Biochemist: An aspartate on a strand of our target, an orphan protein from Photobacterium, meets three nanobody residues in the starting model.

The target sequence is MYIEHKHFKLPNNASEVDVFISPTGDIEVMIEGNQQVLKGDFHNLSFKKMNAGIDLIYKTRSKKSSWDIILTPQDAEMVTKMMNEADENYEIIMRDL

The starting nanobody is EVQLVESGGGLVQPGGSLRLSCAASGFDFSEHYLSWVRQAPGKGLEWIGRIEDDGDTKYNPSLKSLVTISRDNSKNTLYLQMNSLRAEDTATYYCARLVGYPDDDGDGLFEFLYWGQGTTVTVSS

The predicted pose of the binder on its target:
Amino acid sequence: MYIEHKHFKLPNNASEVDVFISPTGDIEVMIEGNQQVLKGDFHNLSFKKMNAGIDLIYKTRSKKSSWDIILTPQDAEMVTKMMNEADENYEIIMRDL
Amino acid sequence: EVQLVESGGGLVQPGGSLRLSCAASGFDFSEHYLSWVRQAPGKGLEWIGRIEDDGDTKYNPSLKSLVTISRDNSKNTLYLQMNSLRAEDTATYYCARLVGYPDDDGDGLFEFLYWGQGTTVTVSS
Repeated sequence: MYIEHKHFKLPNNASEVDVFISPTGDIEVMIEGNQQVLKGDFHNLSFKKMNAGIDLIYKTRSKKSSWDIILTPQDAEMVTKMMNEADENYEIIMRDL
Repeated sequence: EVQLVESGGGLVQPGGSLRLSCAASGFDFSEHYLSWVRQAPGKGLEWIGRIEDDGDTKYNPSLKSLVTISRDNSKNTLYLQMNSLRAEDTATYYCARLVGYPDDDGDGLFEFLYWGQGTTVTVSS
């Protein structure tokens, strides 16, 4: 199972995040200096255009499992590409079973 | 760009009071939790408290009697009122937006990703 990984350096306050995307539909975001990982099913993500960038929103029925982060348009495009490639890889894996 | 800009710091006498402001932009202020954090010279970060989207507050138990956090969603502004200030309250004060929604039991996500540049409070005679 191949997990895609990209590291982003956010411009605000030099914060850094690592985004992990799997063919099983999982996204994980690790924030530098934090012990917790933001997790979700990336098919439940939504994107909202804002003046500050693209808001990547994971909203669930349980508020405590919800989160959002704002990425540059370039980084949001990269995450979208990673998710599309993961879906394509899942289809290839399932076809070969 | 997400921006958080603190203001209102300065020199204050022991026993005095001060109100800090944090002007926010670049995100939906009314839908998010916000926090105040401080860092005294040569020390680590100390959490002061947070305010939830509905105005409910949680405080560091050691500071609870000295501080009040409030928000004005019509102005996208977070406030910190501090009373009975002491020399040990000298610090740089930061506001921060949470990425998640922690609850009273600490089961929610509690992340310090978006920070202001800080405003400095000096308590000295």

What surrounds that aspartate?

Structural biologist: That is target D68, contacted by binder H32, R97 and V99. Nearby, CDR3 covers a hydrophobic patch including target I31, L38 and I69. All structures and binding effects here are computed, and none has been tested experimentally.

Biochemist: Is binding better after R97N, or not?

Structural biologist: It's predicted to be far worse. R97 in CDR3 forms a salt bridge with target D68 and hydrogen-bonds to its backbone. Short, neutral asparagine probably cannot do both, and no reliable pose emerges.

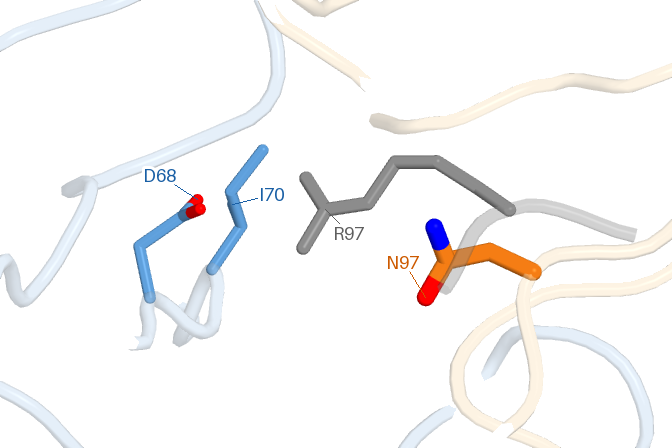
R97N beside target D68 and I70, with the old side chain gray, the new one orange and target residues blue. In every panel, a dashed line is a polar contact in that particular model; a bond that most other predictions lack is treated as absent in the text.

Biochemist: Is F110A an upgrade over the starting design?

Structural biologist: Yes, a predicted upgrade, and it becomes the working design. Either CDR3 side chain only grazes target N34 and Q36, while binder V2 and W115 lose contacts, so the contacts don't explain the gain.

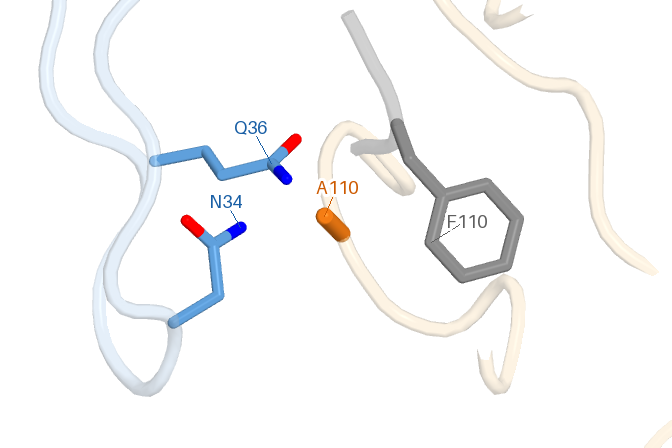
F110A beside target N34 and Q36.

Biochemist: Is binding preserved, improved or reduced following G106D?

Structural biologist: Reduced, in the model. Neither residue at this CDR3 position holds a steady target contact. Binder D103 newly touches target K64, which leaves the decline unexplained.

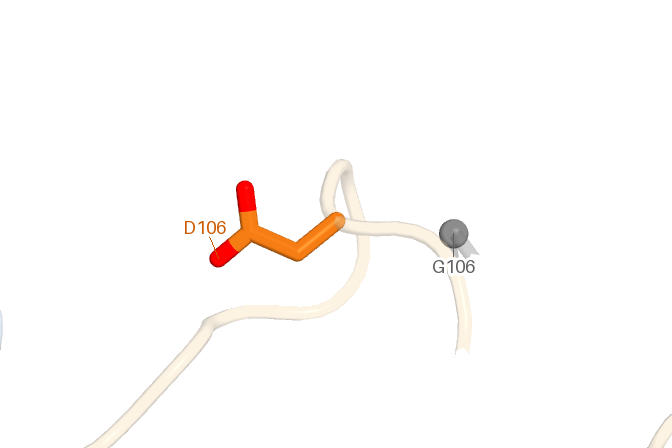
G106D, with no target residue close enough to draw.

Biochemist: A colleague thinks Y33W binds more poorly than the working design. Is that so, or not?

Structural biologist: Yes, far more poorly, by prediction. Y33 in CDR1 rests against target K63. With tryptophan the binder has no dependable placement, perhaps because the larger ring fits badly.

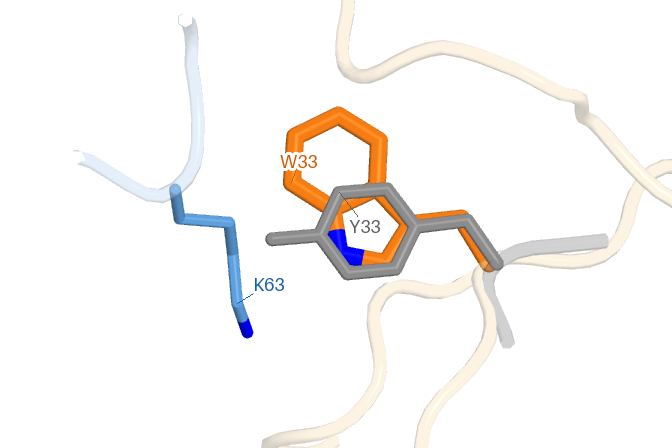
Y33W beside target K63.

Biochemist: Is binding better after Y114M?

Structural biologist: No, it's computed to be much worse. Y114 in CDR3 lies against target A14 and hydrogen-bonds to the I70 backbone. Methionine has neither ring nor hydroxyl, which may be why the pose becomes uncertain.

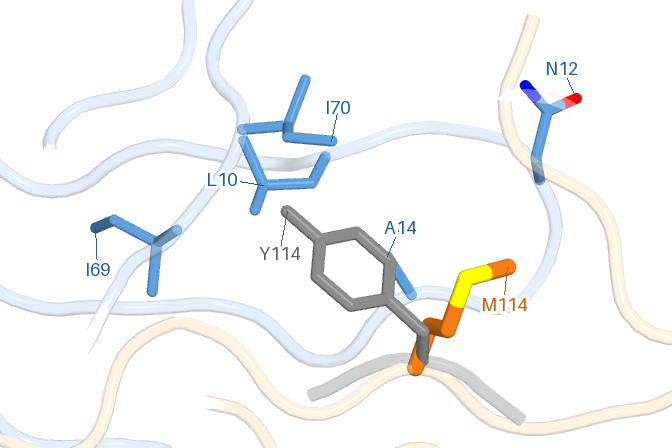
Y114M among target L10, N12, A14, I69 and I70.

Biochemist: Is R97Y/L113N an upgrade?

Structural biologist: No, a large predicted downgrade, without a trustworthy pose. It removes the charge facing target D68 and the leucine nestled among target L10, V17, I31 and I69. Both losses plausibly hurt, but their shares can't be separated.

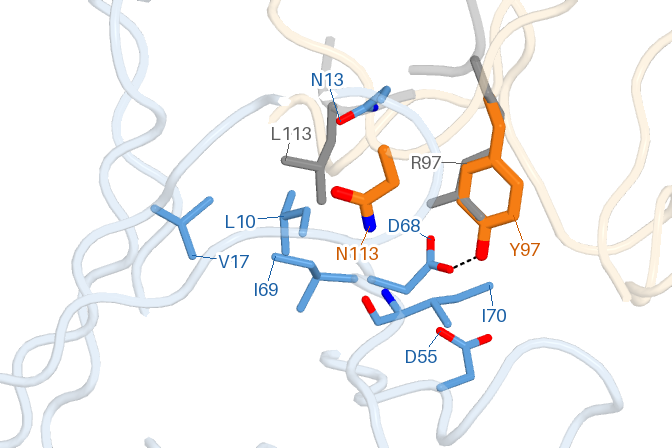
R97Y/L113N among target L10, V17, D68 and I69.

Biochemist: Does R97K/L109Y preserve, improve or reduce binding?

Structural biologist: It reduces modeled binding. Lysine forms salt bridges with target D55 and D68 and touches I70, but loses arginine's hydrogen bond to the D68 backbone. Binder position 109 only brushes the target either way. Charge alone may be insufficient at 97, though either substitution could be responsible.

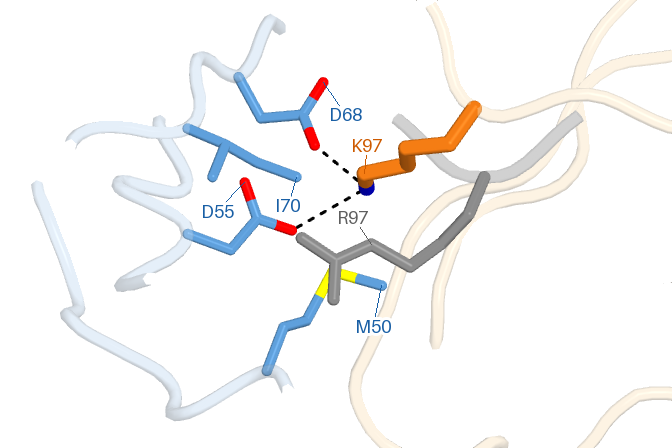
R97K among target M50, D55, D68 and I70.

Biochemist: My colleague expects weaker binding from G100L. What's your opinion?

Structural biologist: The prediction agrees, by a wide margin. G100 in CDR3 skims target S66 and W67, and leucine leaves no convincing pose. The loop may need glycine's small size or backbone freedom.

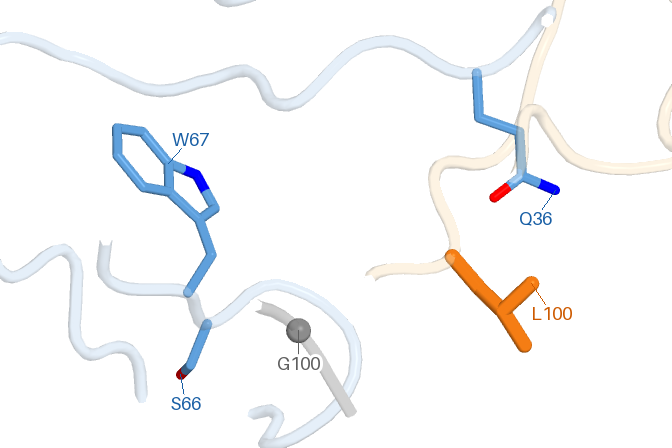
G100L near target Q36, S66 and W67.

Biochemist: Is binding better after G106D/E111L, or not?

Structural biologist: Better, the model says, and both join the working design. D106 now hydrogen-bonds to target Q36 and forms a salt bridge with K64. L111 in CDR3 keeps glutamate's contact with target L38 and adds a backbone hydrogen bond to N34. Since G106D alone fares worse, E111L appears to make the difference, alone or in partnership, perhaps because leucine better suits a hydrophobic neighbor.

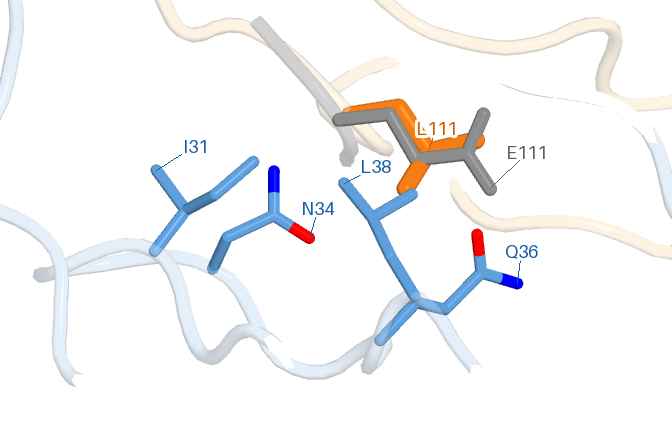
E111L among target I31, N34, Q36 and L38.

Biochemist: Is V99S/Y101N an upgrade on that?

Structural biologist: No, a steep predicted downgrade. In CDR3, serine keeps valine's backbone pairing with target D68 but gives up its packing against L38 and I69. Asparagine still touches target K63 and hydrogen-bonds to its backbone, but loses tyrosine's contact with S66. New hydrogen bonds apparently can't replace the nonpolar surface the pair removes.

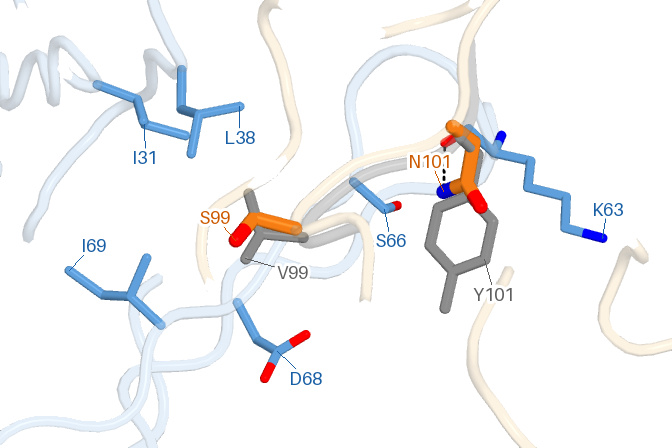
V99S/Y101N among target L38, K63, S66, D68 and I69.

Biochemist: Is binding preserved, improved or reduced with L109H?

Structural biologist: Reduced, by prediction. L109 in CDR3 makes a backbone hydrogen bond to target N34, which histidine hardly reaches, and binder W115 loses contact with target N13. The new side chain may shift the loop.

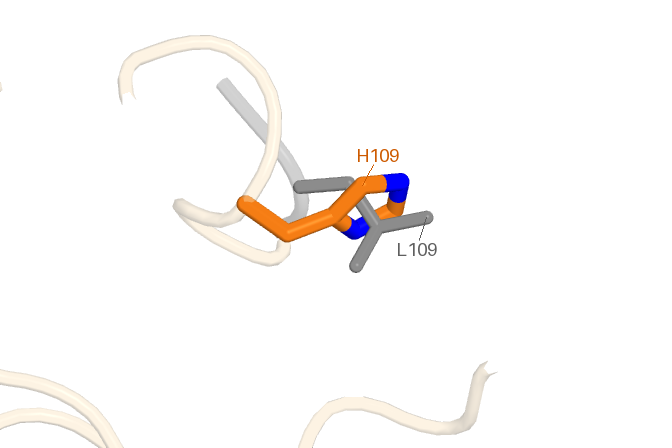
L109H, with no target residue near enough to draw.

Biochemist: Would my colleague be justified in expecting weaker binding from Y33S?

Structural biologist: Yes, predicted binding is far weaker, with no reliable pose. Serine removes the ring lying against target K63. Taken with Y33W, this suggests tyrosine's particular size and shape matter.

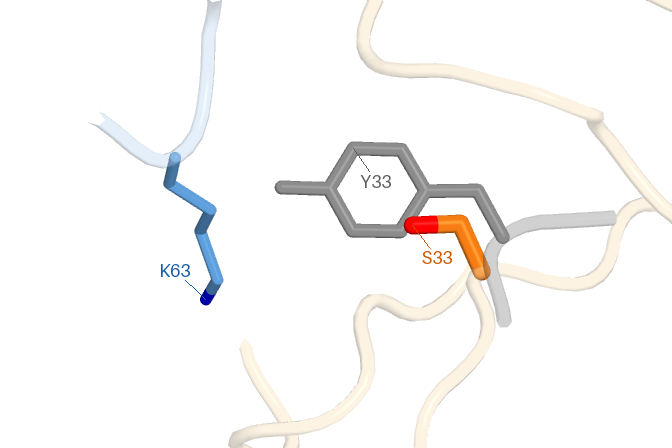
Y33S beside target K63.

Biochemist: Is binding better after Y101K?

Structural biologist: No, it's expected to be much worse, and the placement is uncertain. Y101 lies against target K63 and S66. Lysine removes that aromatic surface and brings positive charge near target K63 and K64, which probably repel it.

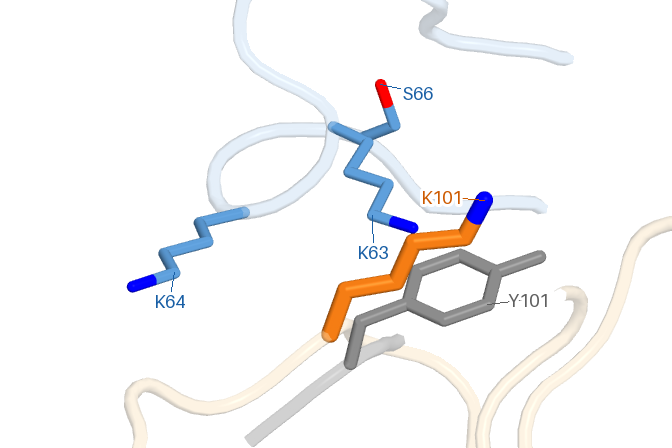
Y101K near target K63, K64 and S66.

Biochemist: Is G26F an upgrade?

Structural biologist: No, a sideways move in predicted binding, so it isn't kept. Phenylalanine in CDR1 leans on target A52, which glycine only skims. Binder E1 gains contact with target P11 but loses its hydrogen bond to N12, so the changes may cancel.

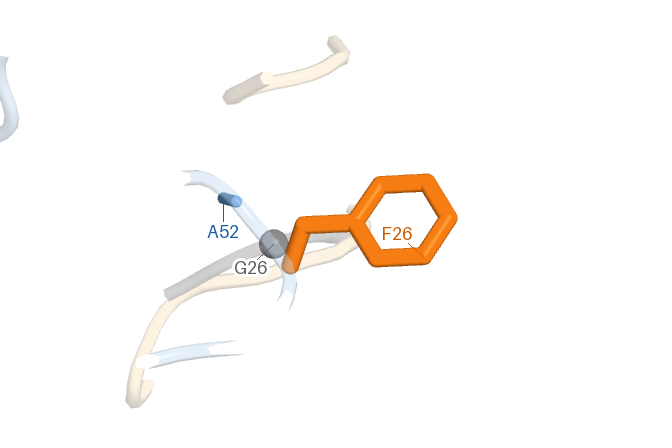
G26F beside target A52.

Biochemist: Does Y33W/A110N preserve, improve or reduce binding?

Structural biologist: It reduces computed binding. Tryptophan retains the contact with target K63 here, but asparagine loses alanine's contact with target Q36, and binder L111 comes away from target L38. Given the earlier Y33W result, we can't pin this on A110N.

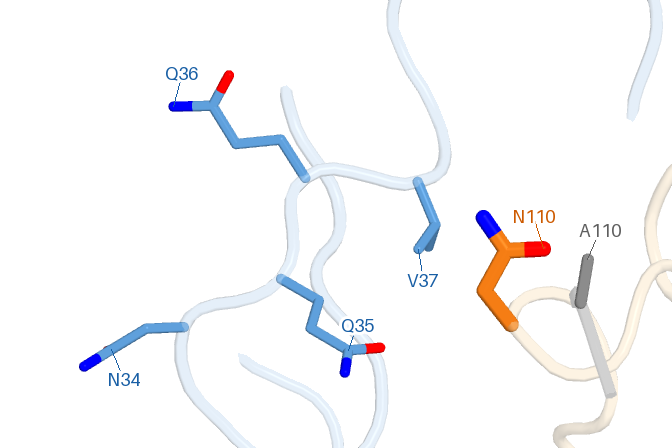
A110N near target N34, Q35, Q36 and V37.

Biochemist: My colleague expects weaker binding from G26F/F112I. What's your opinion?

Structural biologist: It's predicted to bind more strongly, and becomes the working design. F26 again meets target A52, while I112 in CDR3, like the phenylalanine before it, only grazes target S15 and I31. Binder D28 gains a salt bridge with target K48, though other contacts go. G26F alone changes little, which points to F112I, perhaps acting through loop shape.

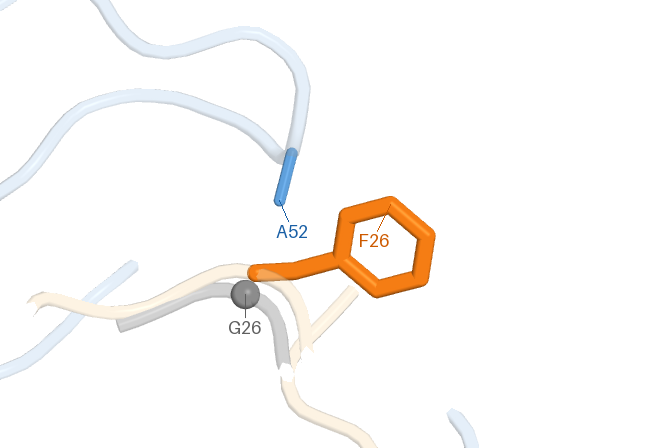
G26F beside target A52.

Biochemist: Is binding better after F26G, or not?

Structural biologist: Better, by prediction, so glycine stays. The packing against target A52 fades, but binder E1 regains its hydrogen bond to target N12. That trade is about even in the earlier G26F variant, so its value seems to depend on context.

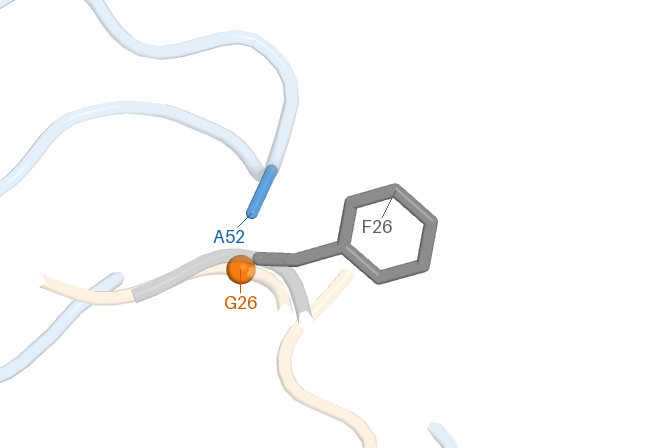
F26G beside target A52.

Biochemist: Which design comes out best overall?

Structural biologist: The one carrying G106D/F110A/E111L/F112I. It has a confidently modeled interface and is predicted to bind far better than the start.

Its sequence is EVQLVESGGGLVQPGGSLRLSCAASGFDFSEHYLSWVRQAPGKGLEWIGRIEDDGDTKYNPSLKSLVTISRDNSKNTLYLQMNSLRAEDTATYYCARLVGYPDDDDDGLALILYWGQGTTVTVSS

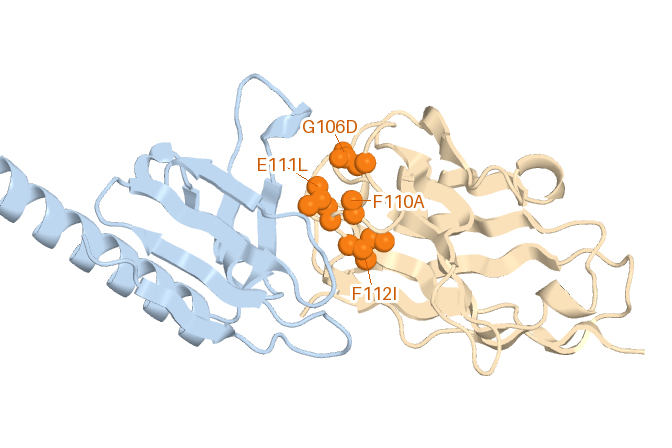
The whole final complex, with the target pale blue, the binder pale orange and side chains that differ from the start as orange spheres.

Biochemist: So what does this target want from a binder?

Structural biologist: The predictions favor arginine at binder position 97, engaging both the charge and backbone of target D68. They favor hydrophobic V99, L111 and L113 over the patch around target L38 and I69, with tyrosines at 101, against target K63 and S66, and at 114, against target A14 and I70. Around that core, binder D28 and D53 pair with target K48 and K63, and binder E1 and V2 hold target N12.

They also favor the smaller alanine at 110 and isoleucine at 112 over phenylalanine, leucine at 109, and glycine at 26 and 100. Tyrosine is preferred at 33, although neither it nor D106 keeps a steady contact in the final model. The changes to avoid are shortening R97, adding bulk at 100, placing positive charge at 101, removing the ring at 114, and making the hydrophobic contacts polar.